# Side-chain choices in a minibinder against a DUF3090 family protein

The starting design is an 88-residue minibinder that lays its third strand alongside a strand of its target, a DUF3090 family protein from an Acidimicrobiaceae bacterium, and reaches a nearby target helix with its side chains.

Target sequence: MGESYEFPSVAWVTVGAVGEPGNRVFLLQANHLGETVTIKVEKLQVSSLVEYLKGLLERLPRPGHLPEDRDLEPPFEPKWAAGRIGIAVDPATEIIEIELEELSEDEEDRGRVLIGVDKEQAAYLTIEGTRLVQSGRPPCPLCGYPLDSRGHVCPKTNGNSAPII

Starting design: QRRLDLDLDIINDDGDVLSKTVTVTVPLSPESQDYVFIFNLRDNDGTDVIFVVVNVSVDADGDVVAVARVVGSEKGYRRARVTKIVDQ

The two are predicted to dock like this:
Amino acid sequence: MGESYEFPSVAWVTVGAVGEPGNRVFLLQANHLGETVTIKVEKLQVSSLVEYLKGLLERLPRPGHLPEDRDLEPPFEPKWAAGRIGIAVDPATEIIEIELEELSEDEEDRGRVLIGVDKEQAAYLTIEGTRLVQSGRPPCPLCGYPLDSRGHVCPKTNGNSAPII
Amino acid sequence: QRRLDLDLDIINDDGDVLSKTVTVTVPLSPESQDYVFIFNLRDNDGTDVIFVVVNVSVDADGDVVAVARVVGSEKGYRRARVTKIVDQ
């Protein structure tokens, strides 16, 4: 049975990645009353969450000041991997509820995490989630190898190079 | 809360149809509400993970509309549609 958590108004929420390039694990973390939960998420789940939150925020009053930047905090071992993410807005409070459900073949014992975020925290998630998804580095137009900010030594430029493909 | 079974047809580039039923739970509400659900679904042999987004709209009368789309698949599943909605 997966562990379940109800964080109806988090102190903070963030997304990030751990691990080596090419083997990164994407994580969502939330903290409520000093307790932190870490859930494994996939890149496409993050990009889909961001897409929905951006559209939602356009329909709400403008966010105020964003939370401070927050890196993932140890420990990084996730409780489980998300198989379903649900998002809804409580119209009375404007709290955005994000529910993650464990990816498990045992449908009756799946863990669930409910996190309530305000619109500033949701805006923060769109920014961090976009950065996280885009840090997967676009392909080099000459060789197709992923680009990064450290520099890419391209095989077409006669330097240290990663294999093409 | 309302439990809804959504029957999905997920279609690949060759026109093959993968049929899946997903269950979502939505709160009872006197007001119109929109929900989004992001699923990691397996194909029949379990070798592909298909990412499907389902938007569920419930109006003030409780009538449900659901729209599904594929956002990722390695084996070329590219389209999804909701074929049936069953209130449990």

The binder's V36, I38 and N40 form backbone hydrogen bonds with the target's I87, I85 and G83, respectively. From other strands, binder F51 rests against target E42, L44 and Q45, and binder R69 forms a salt bridge with target E51. All structures and binding effects here come from computation, and none is a laboratory result.

## 1. D34→E

Binder D34, on strand 3, only grazes target Y52 and A88. What happens when D34→E lengthens it by one carbon?

The design ranks higher, and E34 is carried forward. It forms a salt bridge with target R59 on the helix, probably because the longer side chain brings the same charge within reach. Elsewhere, the backbone of binder T23 gains a hydrogen bond to target R84.

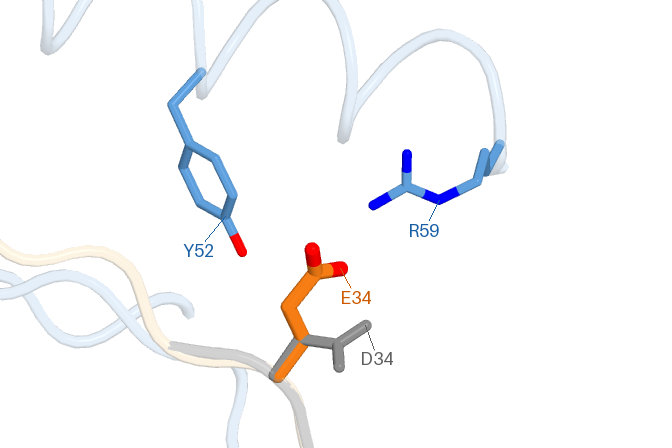
D34→E is shown with the old side chain in gray, the new one in orange, and target Y52 and R59 in blue. Each close-up shows one of several predicted models, with close polar atoms joined by dashes; the discussion ignores those that don't recur across predictions.

## 2. V36→F

Binder V36 lies against target Y52 on the helix and I87 on the strand. How does an aromatic ring fare here, with V36→F?

The substitution is expected to help, and it is kept. F36 has the same partners and the same backbone bond, so the likely gain is a fuller fit between the target's tyrosine and isoleucine.

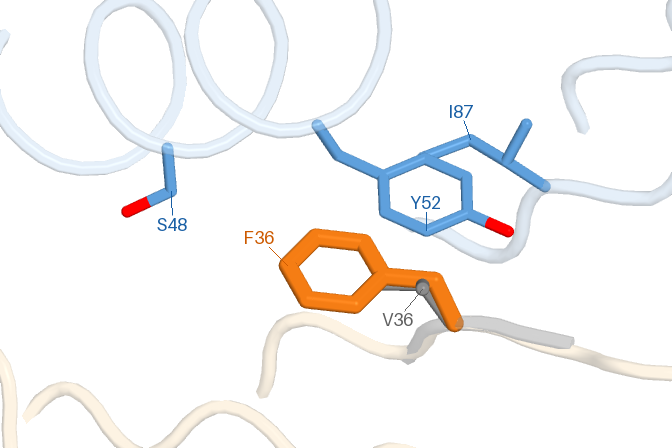
V36→F is shown with target S48, Y52 and I87.

## 3. F51→N

On binder strand 4, F51 covers target E42, L44 and Q45. Given that two of these are polar, what does F51→N do?

It ranks far lower than the best design so far, and F51 stays. Asparagine reaches only L44. Polar side chains have nonpolar stems, which a broad ring probably covers better than a small amide can.

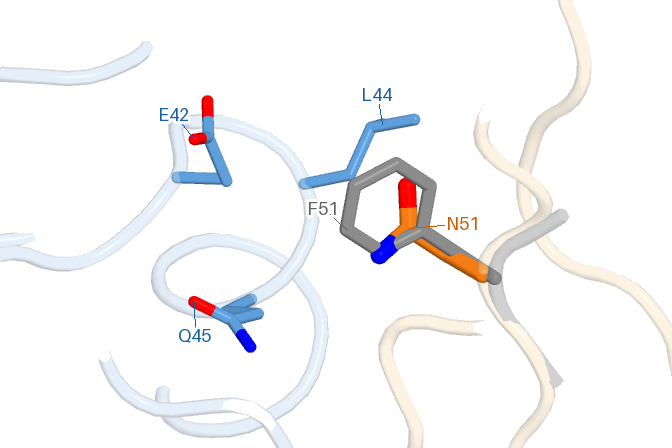
F51→N appears beside target E42, L44 and Q45.

## 4. F36→L

The ring of binder F36 meets target Y52 and I87. What if F36→L keeps the position hydrophobic but removes the ring?

This design ranks lower and is set aside. Leucine retains both partners and the backbone bond, but presumably offers them less surface.

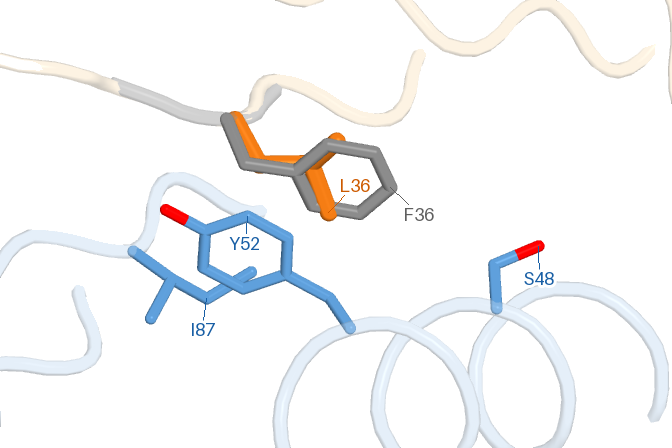
F36→L is drawn with target S48, Y52 and I87.

## 5. F36→I

Isoleucine is as large as leucine but branches closer to the backbone. How does F36→I suit the ring's place against target Y52 and I87?

It is expected to hurt a great deal, so F36 remains. The position keeps its contacts, and binder F37 even gains one with target R84, so the contacts alone do not explain the drop. The early branch may fit this space poorly.

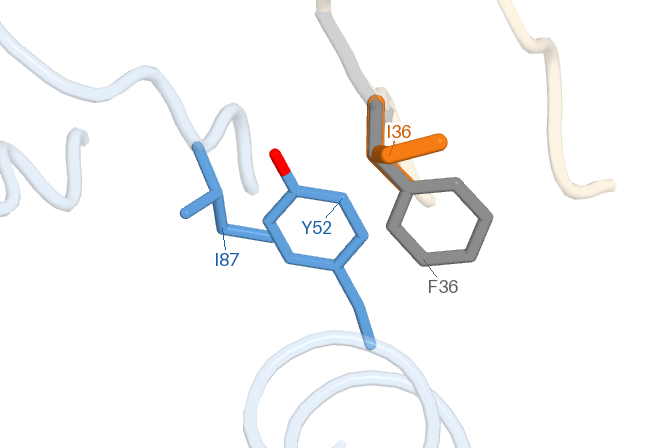
F36→I is shown near target Y52 and I87, with the old binder laid onto the new pose.

## 6. F39→S

Binder F39, also on strand 3, leans on target R84. What follows when F39→S trades this ring for a small polar group?

The design ranks higher and becomes the best design so far, carrying E34, F36 and S39. Serine hardly reaches target G83 and R84, but the surrounding contacts shift. Binder V24 now meets target R84, binder Y35 meets target G86, and binder S32 hydrogen-bonds to the backbone of target V89. Meanwhile binder F37 leaves target G86, and binder I38 leaves target L49. Removing the bulky ring may let the strands settle together more comfortably.

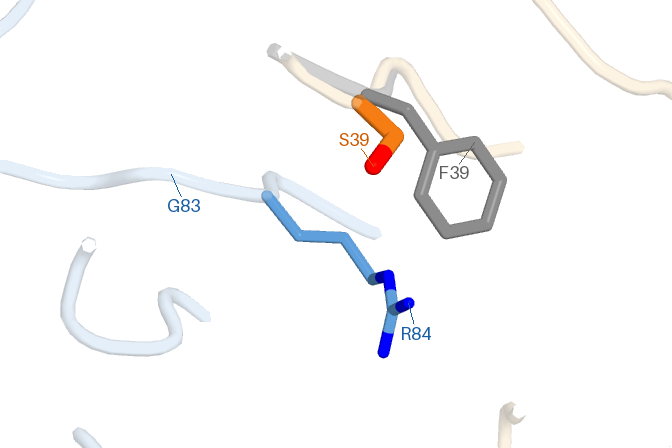
F39→S is shown next to target G83 and R84.

## 7. F36→V

Binder F36 now touches target S48 as well as Y52 and I87. With S39 in place, what comes of restoring the original residue through F36→V?

The result ranks much lower, and the ring is retained. Valine holds Y52, I87 and the backbone bond but misses S48. The surrounding contact shifts of design 6 reverse, and binder S39 gains a hydrogen bond to target R84. As with isoleucine, a side chain branched near the backbone seems to fill this site poorly.

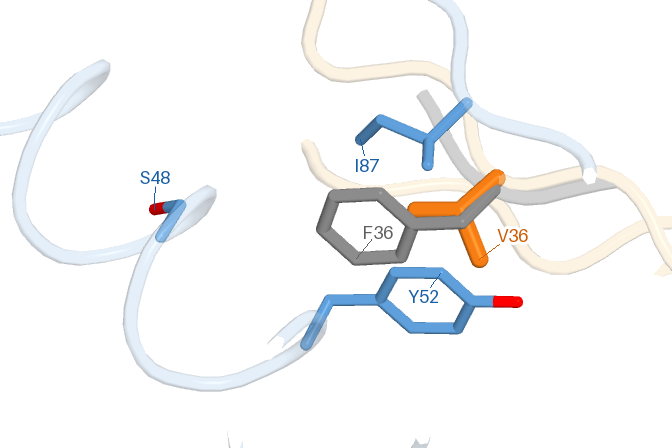
F36→V appears with target S48, Y52 and I87.

## 8. R69→D

From binder strand 5, R69 pairs with target E51 on the helix. What is the effect of reversing its charge with R69→D?

The reversal is expected to hurt and is not kept. Aspartate finds no lasting contact with the target, and the lost salt bridge is the simplest explanation. The shifts of design 6 also reverse here, while binder Q33 meets target P91.

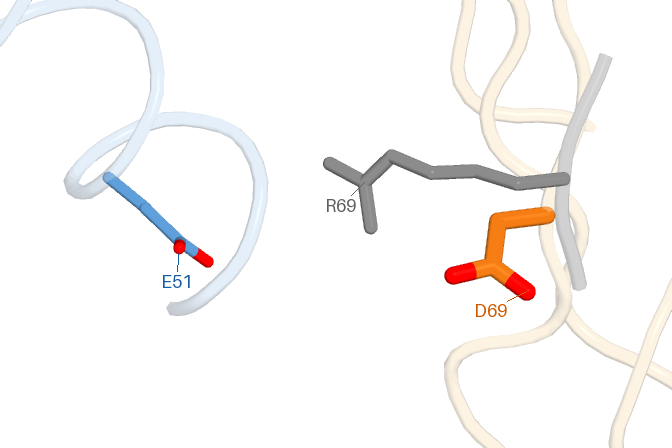
R69→D is drawn with target E51.

## 9. G72→F

Binder G72, further along strand 5, just brushes target L44. What happens when G72→F places a ring near that leucine?

The design ranks far lower, so glycine stays. The ring does contact L44, and the surroundings rearrange as in design 8. Its bulk may displace the binder, or the fold may need glycine's backbone freedom. Either way, a new hydrophobic contact need not improve a design.

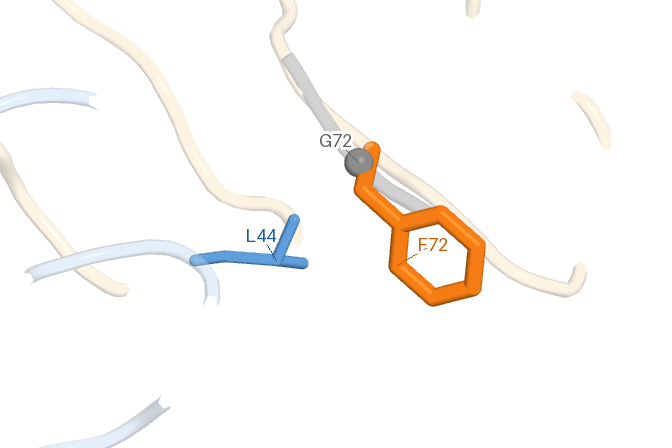
G72→F is shown beside target L44.

## 10. Y35→P

On strand 3, binder Y35 lies across target G86, I87 and A88 and hydrogen-bonds to target E99. How does Y35→P fare?

It is expected to hurt badly and is dropped. Proline only skims I87, and the E99 bond is gone. New contacts from binder Q33 to target V89, and from the backbone of binder E34 to target Y52, do not compensate. Proline also lacks a backbone NH and may distort the strand.

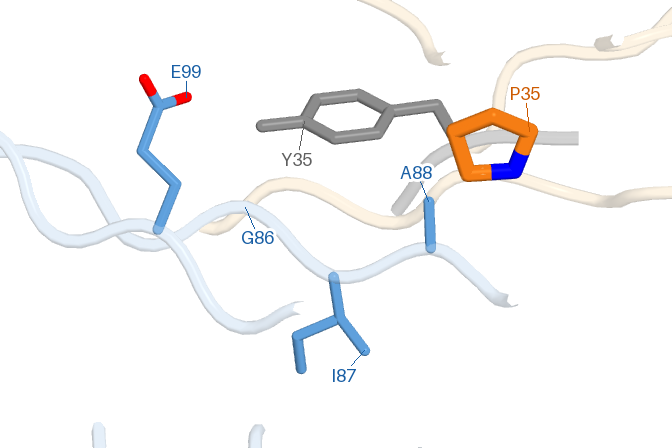
Y35→P appears with target G86, I87, A88 and E99.

## 11. F36→D

Binder F36 sits among target S48, Y52 and I87, two of which carry hydroxyl groups. What does a negative charge do there, with F36→D?

This design ranks far lower and is discarded. No reliable bound arrangement emerges, so its contacts cannot be described. Aspartate probably sacrifices the ring's packing while putting a charge where water has little access.

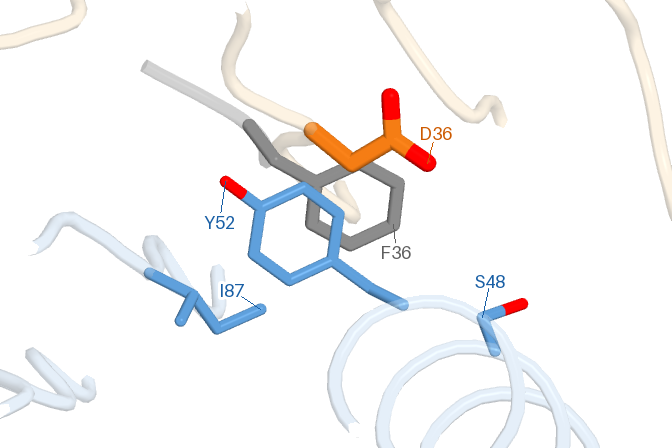
F36→D is shown with target S48, Y52 and I87.

## 12. Y35→V

Valine, unlike proline, is at home in strands. What happens when Y35→V replaces the binder tyrosine that spans target G86, I87 and A88 and bonds to E99?

The design again ranks much lower, and Y35 stays. Valine scarcely touches I87 and A88 and cannot bond to E99, while binder V24 loses target R84. Together with design 10, this suggests that the tyrosine side chain itself matters, though neither substitution separates the ring's role from the hydroxyl's.

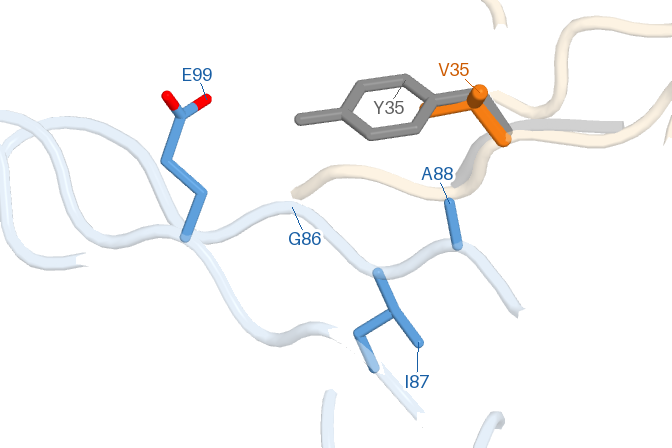
Y35→V is drawn with target G86, I87, A88 and E99.

## 13. I38→E

Binder I38 rests against target Q45 and shares a backbone bond with target I85. What if I38→E offers the glutamine a polar partner?

The substitution is expected to hurt considerably, and I38 is retained. Glutamate keeps both interactions and adds a hydrogen bond to Q45. That bond may be too little to repay the cost of partly burying a charge between the target's strand and helix.

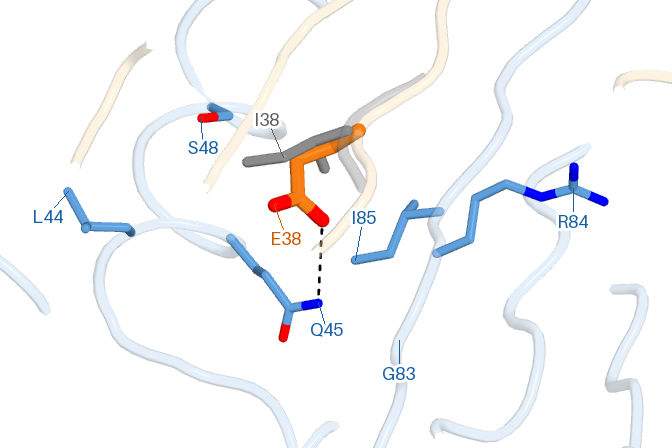
I38→E is shown among target L44, Q45, S48, G83, R84 and I85.

## 14. N40→G

Binder N40 hydrogen-bonds to target Q45 and lies against target G83, with which it also pairs its backbone. What does removing the side chain through N40→G do?

The design ranks far lower and is not kept. Its placement on the target is too uncertain to interpret. Losing the Q45 bond while making the backbone more flexible may loosen this end of the strand pairing.

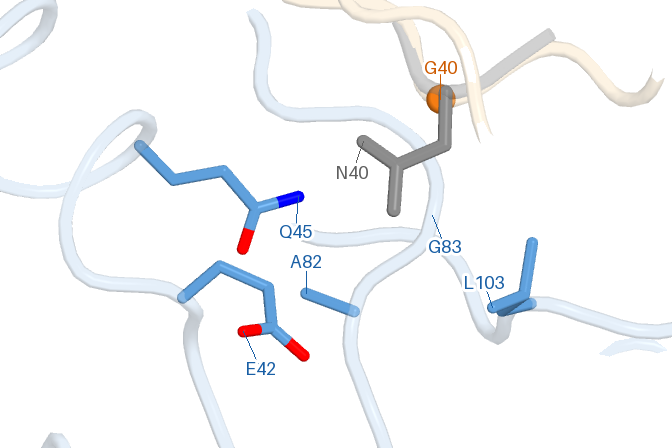
N40→G appears with target E42, Q45, A82, G83 and L103.

## 15. N40→R

Binder N40 links target Q45 and G83, with the target's acidic E42 nearby. How does the long, positive side chain of N40→R fare?

It too ranks far lower, leaving N40 in place. Arginine keeps the G83 interactions, forms a salt bridge with E42 and touches target L103, but gives up the Q45 bond. Among other shifts, binder Y35 loses target G86 and I87. Both substitutions at this position remove the short amide, which suggests that its fit to Q45 is hard to replace.

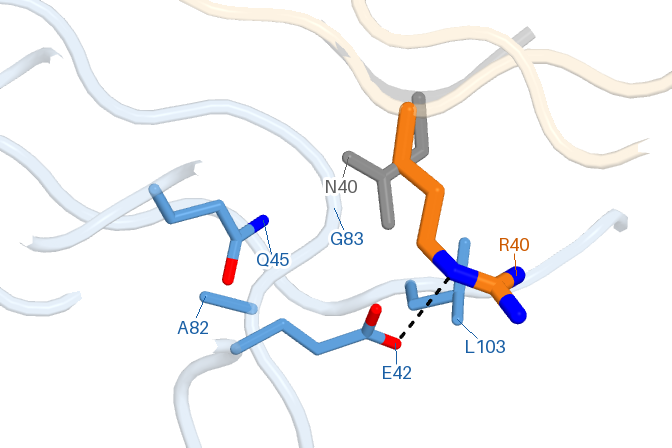
N40→R is drawn with target E42, Q45, A82, G83 and L103.

## 16. P27→F

P27 lies in a binder loop, in only faint contact with target A88. What does the larger side chain of P27→F bring?

It is expected to hurt substantially, so proline stays. Phenylalanine makes no persistent target contact, and the contacts do not account for so large a drop. Proline may be holding the loop in shape.

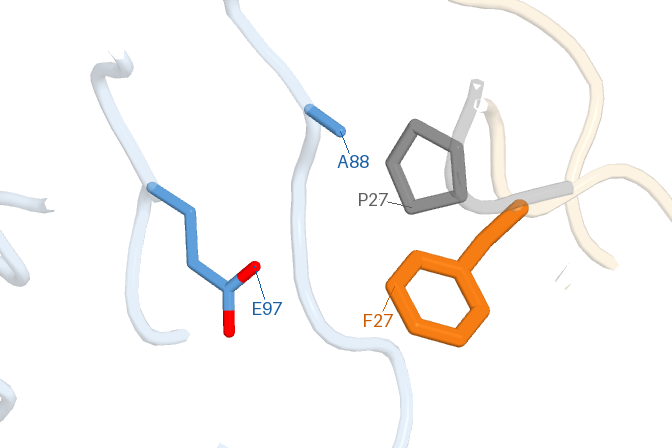
P27→F is shown with target A88 and E97.

## What this target wants from a binder

The best design overall is design 6, which combines D34→E, V36→F and F39→S. It ranks far higher than the start, and its interface is predicted with confidence.

Final design: QRRLDLDLDIINDDGDVLSKTVTVTVPLSPESQEYFFISNLRDNDGTDVIFVVVNVSVDADGDVVAVARVVGSEKGYRRARVTKIVDQ

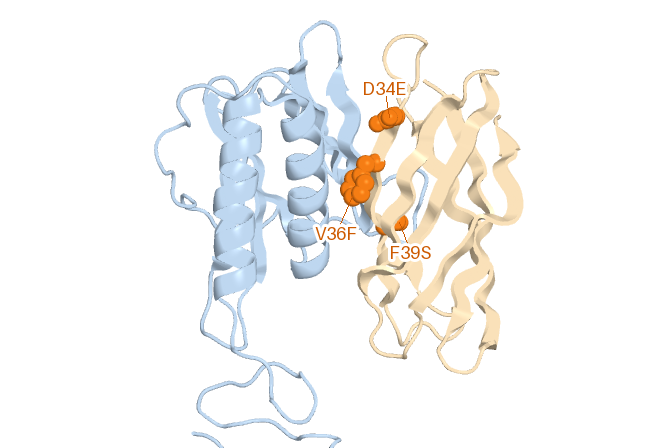
The whole final complex shows the target in pale blue and the binder in pale orange, with side chains that differ from the start as orange spheres.

The predictions favor a binder strand that pairs its backbone with target G83, I85 and I87. Along it, they favor an acid at 34 long enough to reach target R59, tyrosine at 35 to cover the target strand and bond to E99, and phenylalanine at 36 between target Y52 and I87. Beside target Q45, they prefer hydrophobic isoleucine at 38 and asparagine's short amide at 40, while at 39 a small serine is preferred to a ring. From the other strands, the ring of binder F51 covers the start of the target helix, and the positive charge of binder R69 meets target E51.

They disfavor acids at binder positions 36, 38 and 69, smaller replacements for the rings at 35, 36 and 51, glycine or arginine at 40, and phenylalanine in place of P27 or G72.